The binder covers a mostly helical surface of its target, a type II toxin-antitoxin system RelE/ParE family toxin from Alphaproteobacteria. The patch spans two helical stretches and the short loop between them, mixing charged and nonpolar side chains. The binder is an antibody Fv with a heavy chain (HC) and a light chain (LC), each numbered sequentially. Residues without a chain label belong to the target.

Target sequence: MQPPVNVLQACFYMSKSGRQPVREWLLEMTREDRPTIGEDIKTLEYCWPVGMPRCRAIKGVRHMYEVRSNISDGRTARVLFLLNGGQMVLLHGFLK

Starting design: VH: EVQLEQSGAELMKPGASVKISCKATGYAISKYVLEWIKQRPGHSLEWIGEIFLLLNDIYYNEKVKGKVTFTADASSNTAYMQLSSLTSEDSAVYYCARVDKRGMYWGQGTTLTVSS VL: DIELTQSPATLSVTPGDSVSLSCRASQSVENRLHWYQQKSHESPRLLIKYASTLQSGIPSRFSGSGSGTDFTLSINSVETEDFGVYFCQQDKGRTITFGGGTKLDIK

Here is the predicted structure of the unmutated complex.
Amino acid sequence: MQPPVNVLQACFYMSKSGRQPVREWLLEMTREDRPTIGEDIKTLEYCWPVGMPRCRAIKGVRHMYEVRSNISDGRTARVLFLLNGGQMVLLHGFLK
Amino acid sequence: EVQLEQSGAELMKPGASVKISCKATGYAISKYVLEWIKQRPGHSLEWIGEIFLLLNDIYYNEKVKGKVTFTADASSNTAYMQLSSLTSEDSAVYYCARVDKRGMYWGQGTTLTVSS
Amino acid sequence: DIELTQSPATLSVTPGDSVSLSCRASQSVENRLHWYQQKSHESPRLLIKYASTLQSGIPSRFSGSGSGTDFTLSINSVETEDFGVYFCQQDKGRTITFGGGTKLDIK
Repeated sequence: MQPPVNVLQACFYMSKSGRQPVREWLLEMTREDRPTIGEDIKTLEYCWPVGMPRCRAIKGVRHMYEVRSNISDGRTARVLFLLNGGQMVLLHGFLK
Repeated sequence: EVQLEQSGAELMKPGASVKISCKATGYAISKYVLEWIKQRPGHSLEWIGEIFLLLNDIYYNEKVKGKVTFTADASSNTAYMQLSSLTSEDSAVYYCARVDKRGMYWGQGTTLTVSS
Repeated sequence: DIELTQSPATLSVTPGDSVSLSCRASQSVENRLHWYQQKSHESPRLLIKYASTLQSGIPSRFSGSGSGTDFTLSINSVETEDFGVYFCQQDKGRTITFGGGTKLDIK
């Protein structure tokens, strides 16, 4: 059997100054929460399209979505991304 | 059950290199942060660094940059730590440990003795 | 790096005594302070996570308190199986650090 092929490829947005905000934000996340966020991003790569509660389309911004991860202490991590030609371009991460 | 099985004790000469392995069973090693930790006899624990293959994230303690290299092989579910240019200060027990929301799960340790 | 200072270095007690072990951080680690027990020739064992949360399977005679820079591990009515070395560990900083340990000895 052939291994599964991902539908999307996630990549970190890089600013003109060379910063990668989502990568930097993930390095600040705890060691127990990083895997949860990474696994949810990976799920979108293989299983796209994915709907609520895992992934939400952003109103008013075409091709922009938010992946949502239930992390420690009842918090939700959210990562904004833009779909571009089979790529999930990871733009911004935050907690809510 | 989650287990981390490390390679056996090593007796090495100064200047050599050694590669310590950490094989995971019960989970895919790529899905969790794996920590590497050093403990010299009679001393506390010293963090060497971590690897998280899912995001291609490798981070070394600044004090060990240039001495340590982490690698992993997803097909064998095994992580490796290579130590180069060995000195007597590298004689220690080395642990790998998995981190998740329930805590940190430790391998049994690998004793490295560096002796002239 | 965030330095963790444990005191006392050694504590000698009789089974049945209650004890408190101290860990002080060089800067705030919020609640990201964890406690481990290590017996001779064994890997460390997690006792308390996030300053005060008892790890599953750990006897209730163990408890943790504190936040910020000052933390305490308490053992109510020490049992013979509790002798060993206790380490605090923080993961607030990018670099994980451990305290120097407190050895709990039988008197």

Structures and outcomes here are all computed, with nothing measured in a lab. Each candidate is built on and compared with the working design, the best so far.

## Candidate 1: HC 99

HC V99, in CDR-H3, rests against R31. How is binding affected by V to R at position 99?

Prediction: It isn't, really, so the valine stays. The arginine forms a salt bridge with E32, but LC R32 loses its own bridge to that glutamate. Among other shifts, one ion pair may simply replace another.

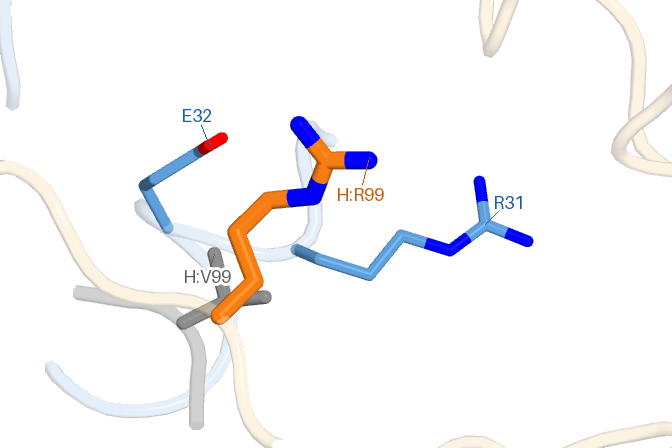
HC V to R at position 99 beside target R31 and E32, with the old side chain gray, the new one orange and target residues blue. These views use one predicted model apiece and draw its polar contacts as dashes; the text follows the consensus of the predictions, so the two can differ.

## Candidate 2: HC 52

HC F52, in CDR-H2, lies against R34 and P35. How should the variant with F to W at position 52 rank against the working design?

Prediction: Below it. The binder cannot be placed reliably, so its contacts are unknown. The larger ring may not fit against the helix.

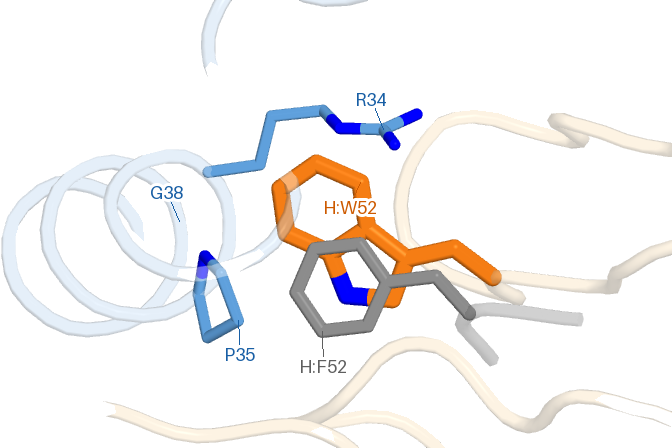
HC F to W at position 52, with target R34, P35 and G38.

## Candidate 3: LC 32

LC R32, in CDR-L1, touches T30 and pairs with E32. What happens to binding with R to S at position 32?

Prediction: It is roughly unchanged, and the arginine stays. Serine makes no lasting target contact, suggesting that this salt bridge is dispensable here.

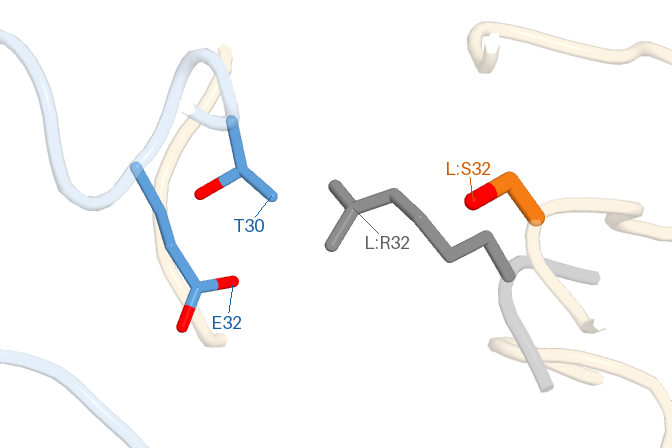
LC R to S at position 32, with target T30 and E32.

## Candidate 4: HC 32 and LC 93

HC Y32, in CDR-H1, leans on P35, and LC G93, in CDR-L3, grazes R31. Would HC Y to L at position 32 with LC G to N at position 93 improve our binder?

Prediction: No, it is a lateral move and is not kept. Leucine loses P35, while asparagine still only grazes R31. Neither position seems decisive, unless the effects cancel.

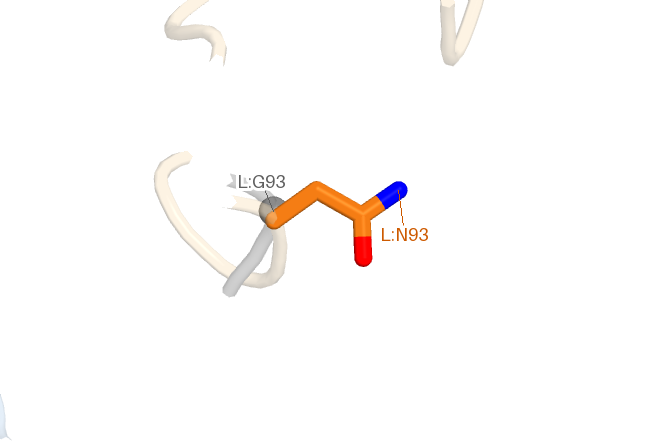
LC G to N at position 93, with no target residue close enough to draw.

## Candidate 5: HC 50 and 52

In CDR-H2, HC E50 forms salt bridges with R31 and R34, and HC F52 meets R34 and P35. Does E to D at position 50 with F to Y at position 52 leave binding unchanged?

Prediction: No, binding goes down, and no dependable arrangement emerges. The shorter acid may fall short of the arginines, or the added hydroxyl may fit poorly; the two cannot be separated.

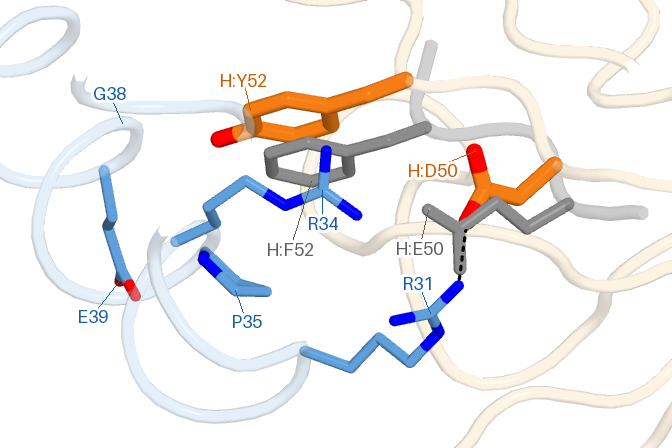
HC E to D at position 50 and F to Y at position 52, with target residues including R31, R34 and P35.

## Candidate 6: HC 52

HC F52 still sits against R34 and P35. How is binding affected by F to R at position 52?

Prediction: Negatively. The complex is too uncertain to read, but a positive charge beside R34 is plausibly repelled, and the phenyl ring is lost.

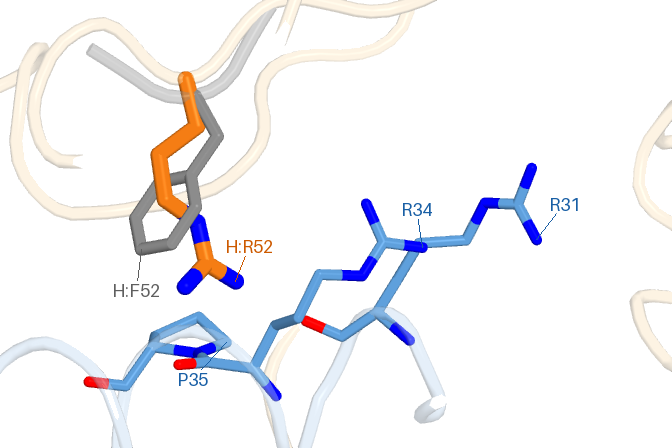
HC F to R at position 52, laid onto the earlier design's pose, with target R31, R34 and P35.

## Candidate 7: HC 57 and 100

HC D57, in CDR-H2, touches L27 and pairs with R34; HC D100, in CDR-H3, brushes E32. Where should D to N at position 57 with D to S at position 100 rank?

Prediction: Above the working design, and both changes are carried forward. The new side chains touch only lightly, asparagine at R23, L27 and R34 and serine at E32. HC V33 gains contact with R34, HC L55 with G38 and HC Y59 with L27. Removing charge beside nonpolar L27 or acidic E32 could help, but neither change earns the credit alone.

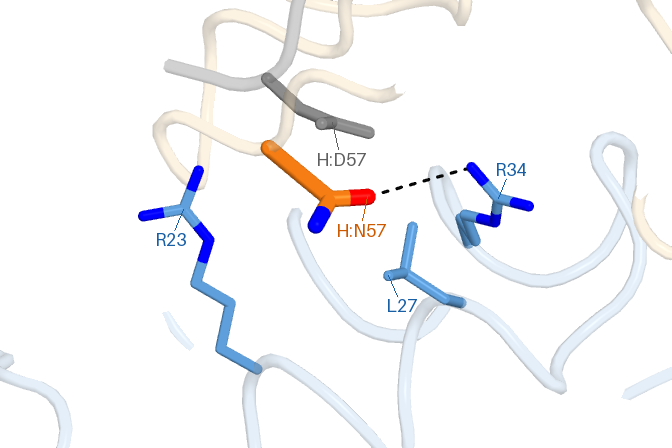
HC D to N at position 57, with target R23, L27 and R34.

## Candidate 8: LC 32

LC R32 retains its contacts with T30 and E32. What happens to binding with R to N at position 32?

Prediction: It gets weaker. Asparagine loses both contacts, and HC V99 comes away from R31 and E32. Serine was tolerated on the earlier design, so the missing salt bridge alone is no explanation; the loss at HC V99 may matter.

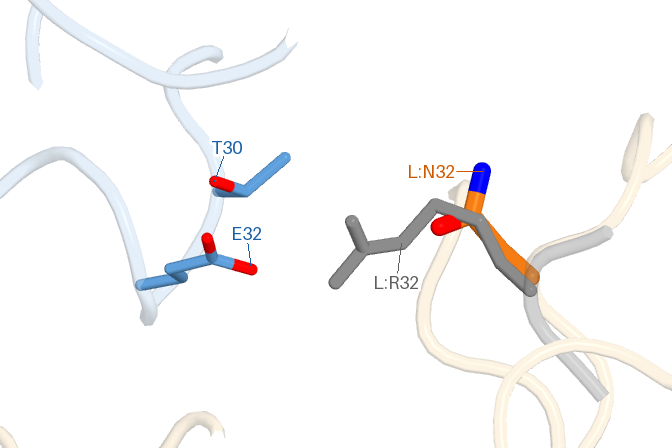
LC R to N at position 32, with target T30 and E32.

## Candidate 9: LC 94

LC R94, in CDR-L3, now lies along L27, pairs with E28 and shares a backbone hydrogen bond with R31. Would R to I at position 94 improve our binder?

Prediction: No, it is a setback. Isoleucine keeps only a faint touch on R31. A short, branched side chain seems unable to support the same interactions.

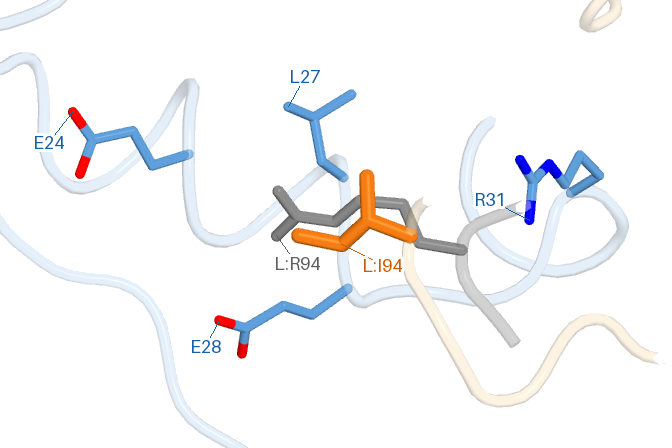
LC R to I at position 94, with target E24, L27, E28 and R31.

## Candidate 10: LC 94

LC R94 again starts in contact with L27, E28 and R31. Does R to K at position 94 leave binding unchanged?

Prediction: Yes, essentially, and the arginine stays. Lysine preserves the L27 contact and the backbone hydrogen bond, though not the E28 salt bridge. A long, flexible, positive side chain appears to matter more than that particular pairing.

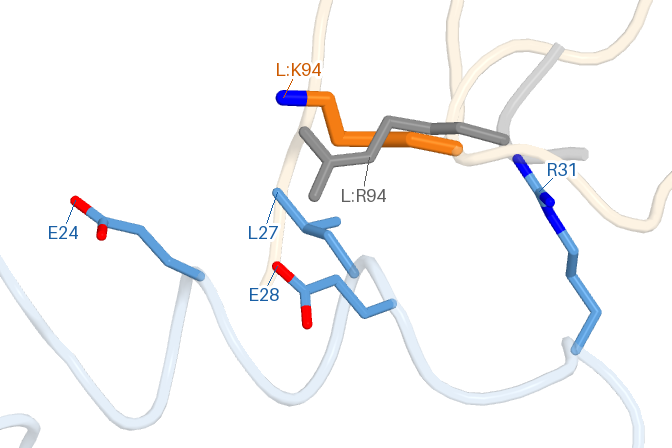
LC R to K at position 94, with target E24, L27, E28 and R31.

## Candidate 11: HC 52

HC F52 now covers R34, P35 and G38. How is binding affected by F to D at position 52?

Prediction: Negatively. Aspartate forms a salt bridge with R34 but gives up the ring's packing, and HC Y59 loses L27. The ion pair apparently cannot replace a close nonpolar fit.

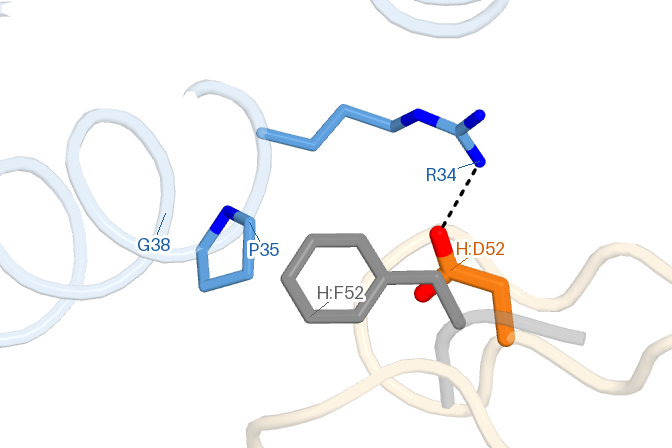
HC F to D at position 52, with target R34, P35 and G38.

## Candidate 12: HC 52 and LC 94

HC F52 covers R34, P35 and G38, while LC R94 engages L27, E28 and R31. How should HC F to W at position 52 with LC R to P at position 94 rank?

Prediction: Far below the working design, with no trustworthy placement. Tryptophan alone was already unfavorable on the starting design. Proline may add to the damage by removing the long side chain and constraining the backbone, but it is not tested alone.

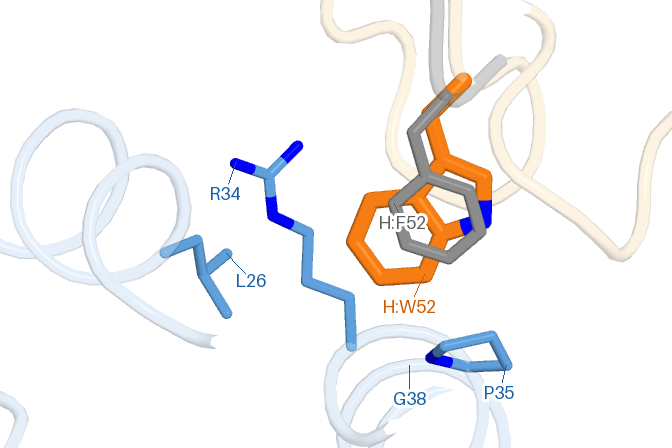
HC F to W at position 52, with target L26, R34, P35 and G38.

## Candidate 13: LC 50

LC Y50, in CDR-L2, donates a hydrogen bond to E32. What happens to binding with Y to T at position 50?

Prediction: Nothing much, and the tyrosine stays. Threonine does not hold on to the target, so that bond probably contributes little.

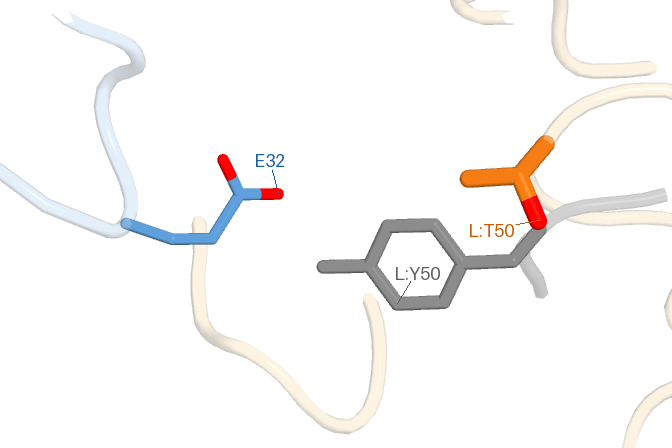
LC Y to T at position 50, with target E32.

## Candidate 14: HC 54 and 55

In CDR-H2, HC L54 meets G38 and K42, and HC L55 meets G38 and I41. Would L to I at both positions 54 and 55 improve our binder?

Prediction: No, it is a step back. HC I54 keeps the same partners, while HC I55 shifts to F12 and L26. Branching nearer the backbone may spoil the fit along the helix, though either change could be responsible.

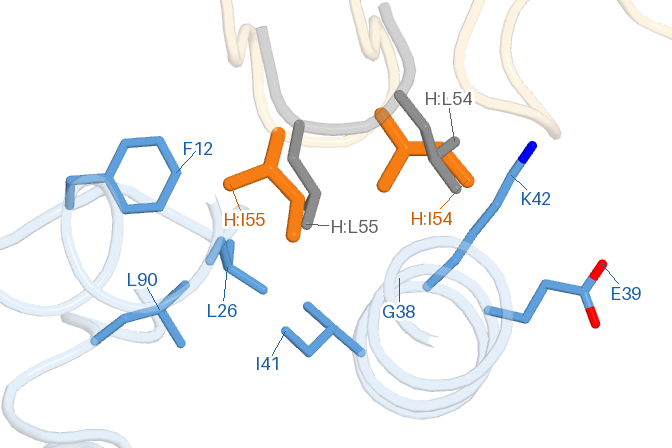
HC L to I at positions 54 and 55, with target residues including F12, L26, G38, I41 and K42.

## Candidate 15: HC 53

HC L53, in CDR-H2, has no persistent contact with the target. Does L to P at position 53 leave binding unchanged?

Prediction: No, binding goes up, and the proline joins the working design. It stays off the target too, so contacts do not explain the gain. It may stiffen the loop that presents HC F52, L54 and L55.

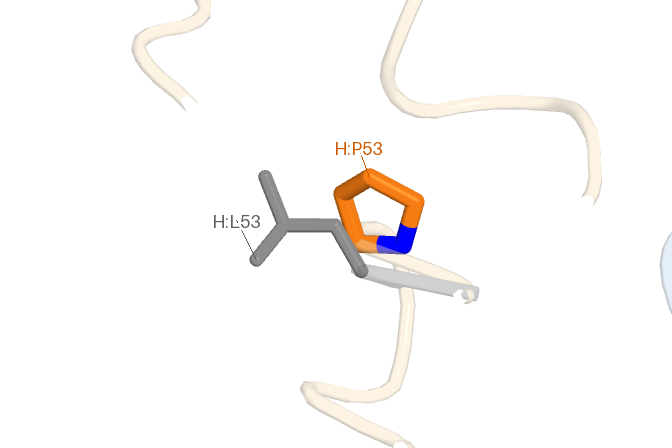
HC L to P at position 53, with no target residue close enough to draw.

## Candidate 16: HC 54

HC L54 now nestles against G38, E39 and K42, with a backbone hydrogen bond to K42. How is binding affected by L to W at position 54?

Prediction: Very negatively. No credible complex emerges, perhaps because the bulky ring keeps the loop from lying close to the helix.

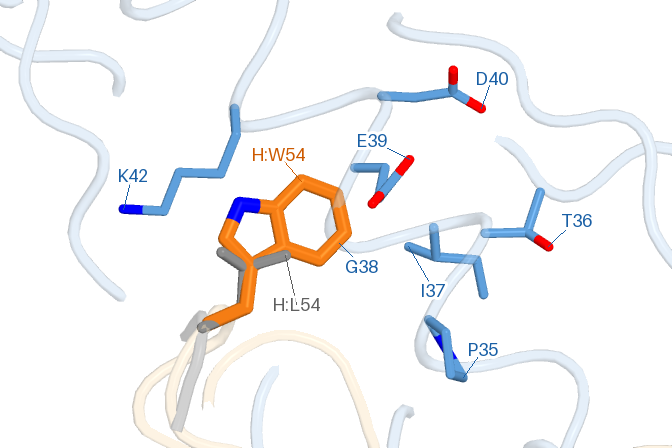
HC L to W at position 54, laid onto the earlier design's pose, with target residues including G38, E39 and K42.

## Candidate 17: LC 92

LC K92, in CDR-L3, makes no regular target contact. Where should the variant with K to A at position 92 rank?

Prediction: Above the working design, which it replaces. Alanine makes no lasting contact either, leaving the cause unclear. Less positive charge near the target's arginines, or a better loop shape, might contribute.

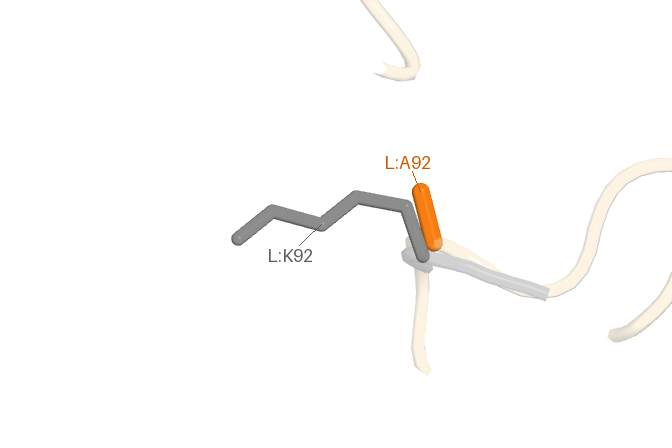
LC K to A at position 92, with no target residue close enough to draw.

## Candidate 18: HC 57

HC N57 rests against L27. What happens to binding with N to L at position 57?

Prediction: It improves, and the leucine is kept. It reaches R23 and L26 as well as L27. Two leucines and an arginine's hydrocarbon stem likely suit a nonpolar partner better than an amide.

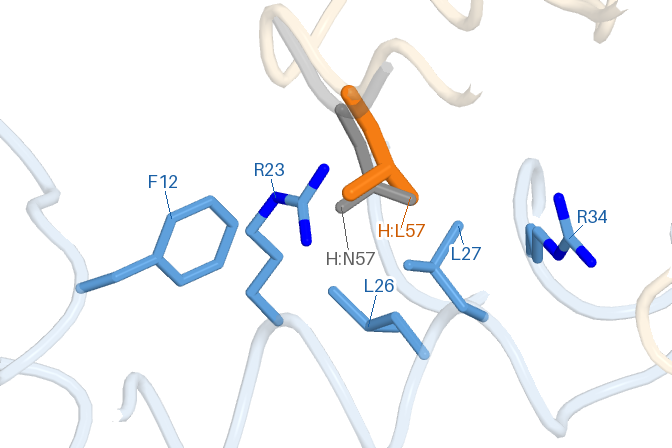
HC N to L at position 57, with target F12, R23, L26, L27 and R34.

## The resulting design

Candidate 18 is the best overall, with a confidently modelled interface and a predicted ranking far above the start. It carries HC P53, HC L57, HC S100 and LC A92.

Final design: VH: EVQLEQSGAELMKPGASVKISCKATGYAISKYVLEWIKQRPGHSLEWIGEIFPLLNLIYYNEKVKGKVTFTADASSNTAYMQLSSLTSEDSAVYYCARVSKRGMYWGQGTTLTVSS VL: DIELTQSPATLSVTPGDSVSLSCRASQSVENRLHWYQQKSHESPRLLIKYASTLQSGIPSRFSGSGSGTDFTLSINSVETEDFGVYFCQQDAGRTITFGGGTKLDIK

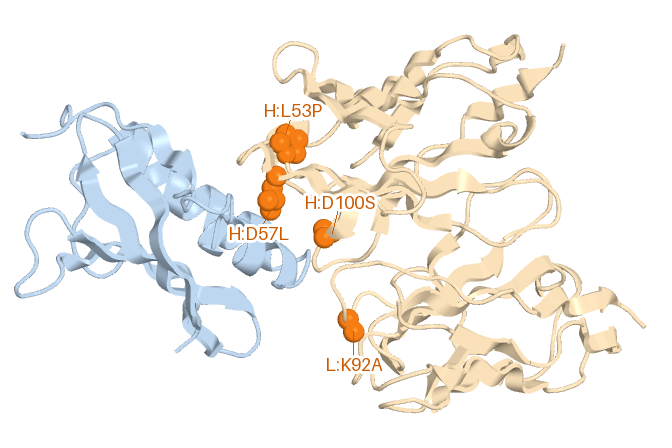
The final complex, with the target pale blue, the binder pale orange and side chains that differ from the start as orange spheres.

## What this target wants

The predictions favor well-fitted nonpolar side chains in CDR-H2: HC F52 over R34, P35 and G38, HC L54 and L55 along the helix from G38 to K42, and HC L57 against R23, L26 and L27. Proline is preferred at HC 53, despite staying off the target.

The modelled interface also has HC E35 and E50 pairing with R31, and HC E50 with R34, although neither acid is tested alone. LC 94 favors a long, positive side chain, arginine or lysine, that lies along L27 and preserves the backbone hydrogen bond with R31. Alanine is preferred to lysine at LC 92. Around E32, the LC Y50 hydrogen bond appears optional and a new salt bridge from HC 99 brings no net gain, while replacing LC R32 gives mixed results.

The predictions argue against tryptophan at HC 52 or 54, either charge at HC 52, and isoleucine at LC 94. They also disfavor HC D50 with HC Y52, and isoleucine at both HC 54 and 55: even conservative changes can cost predicted binding in this loop.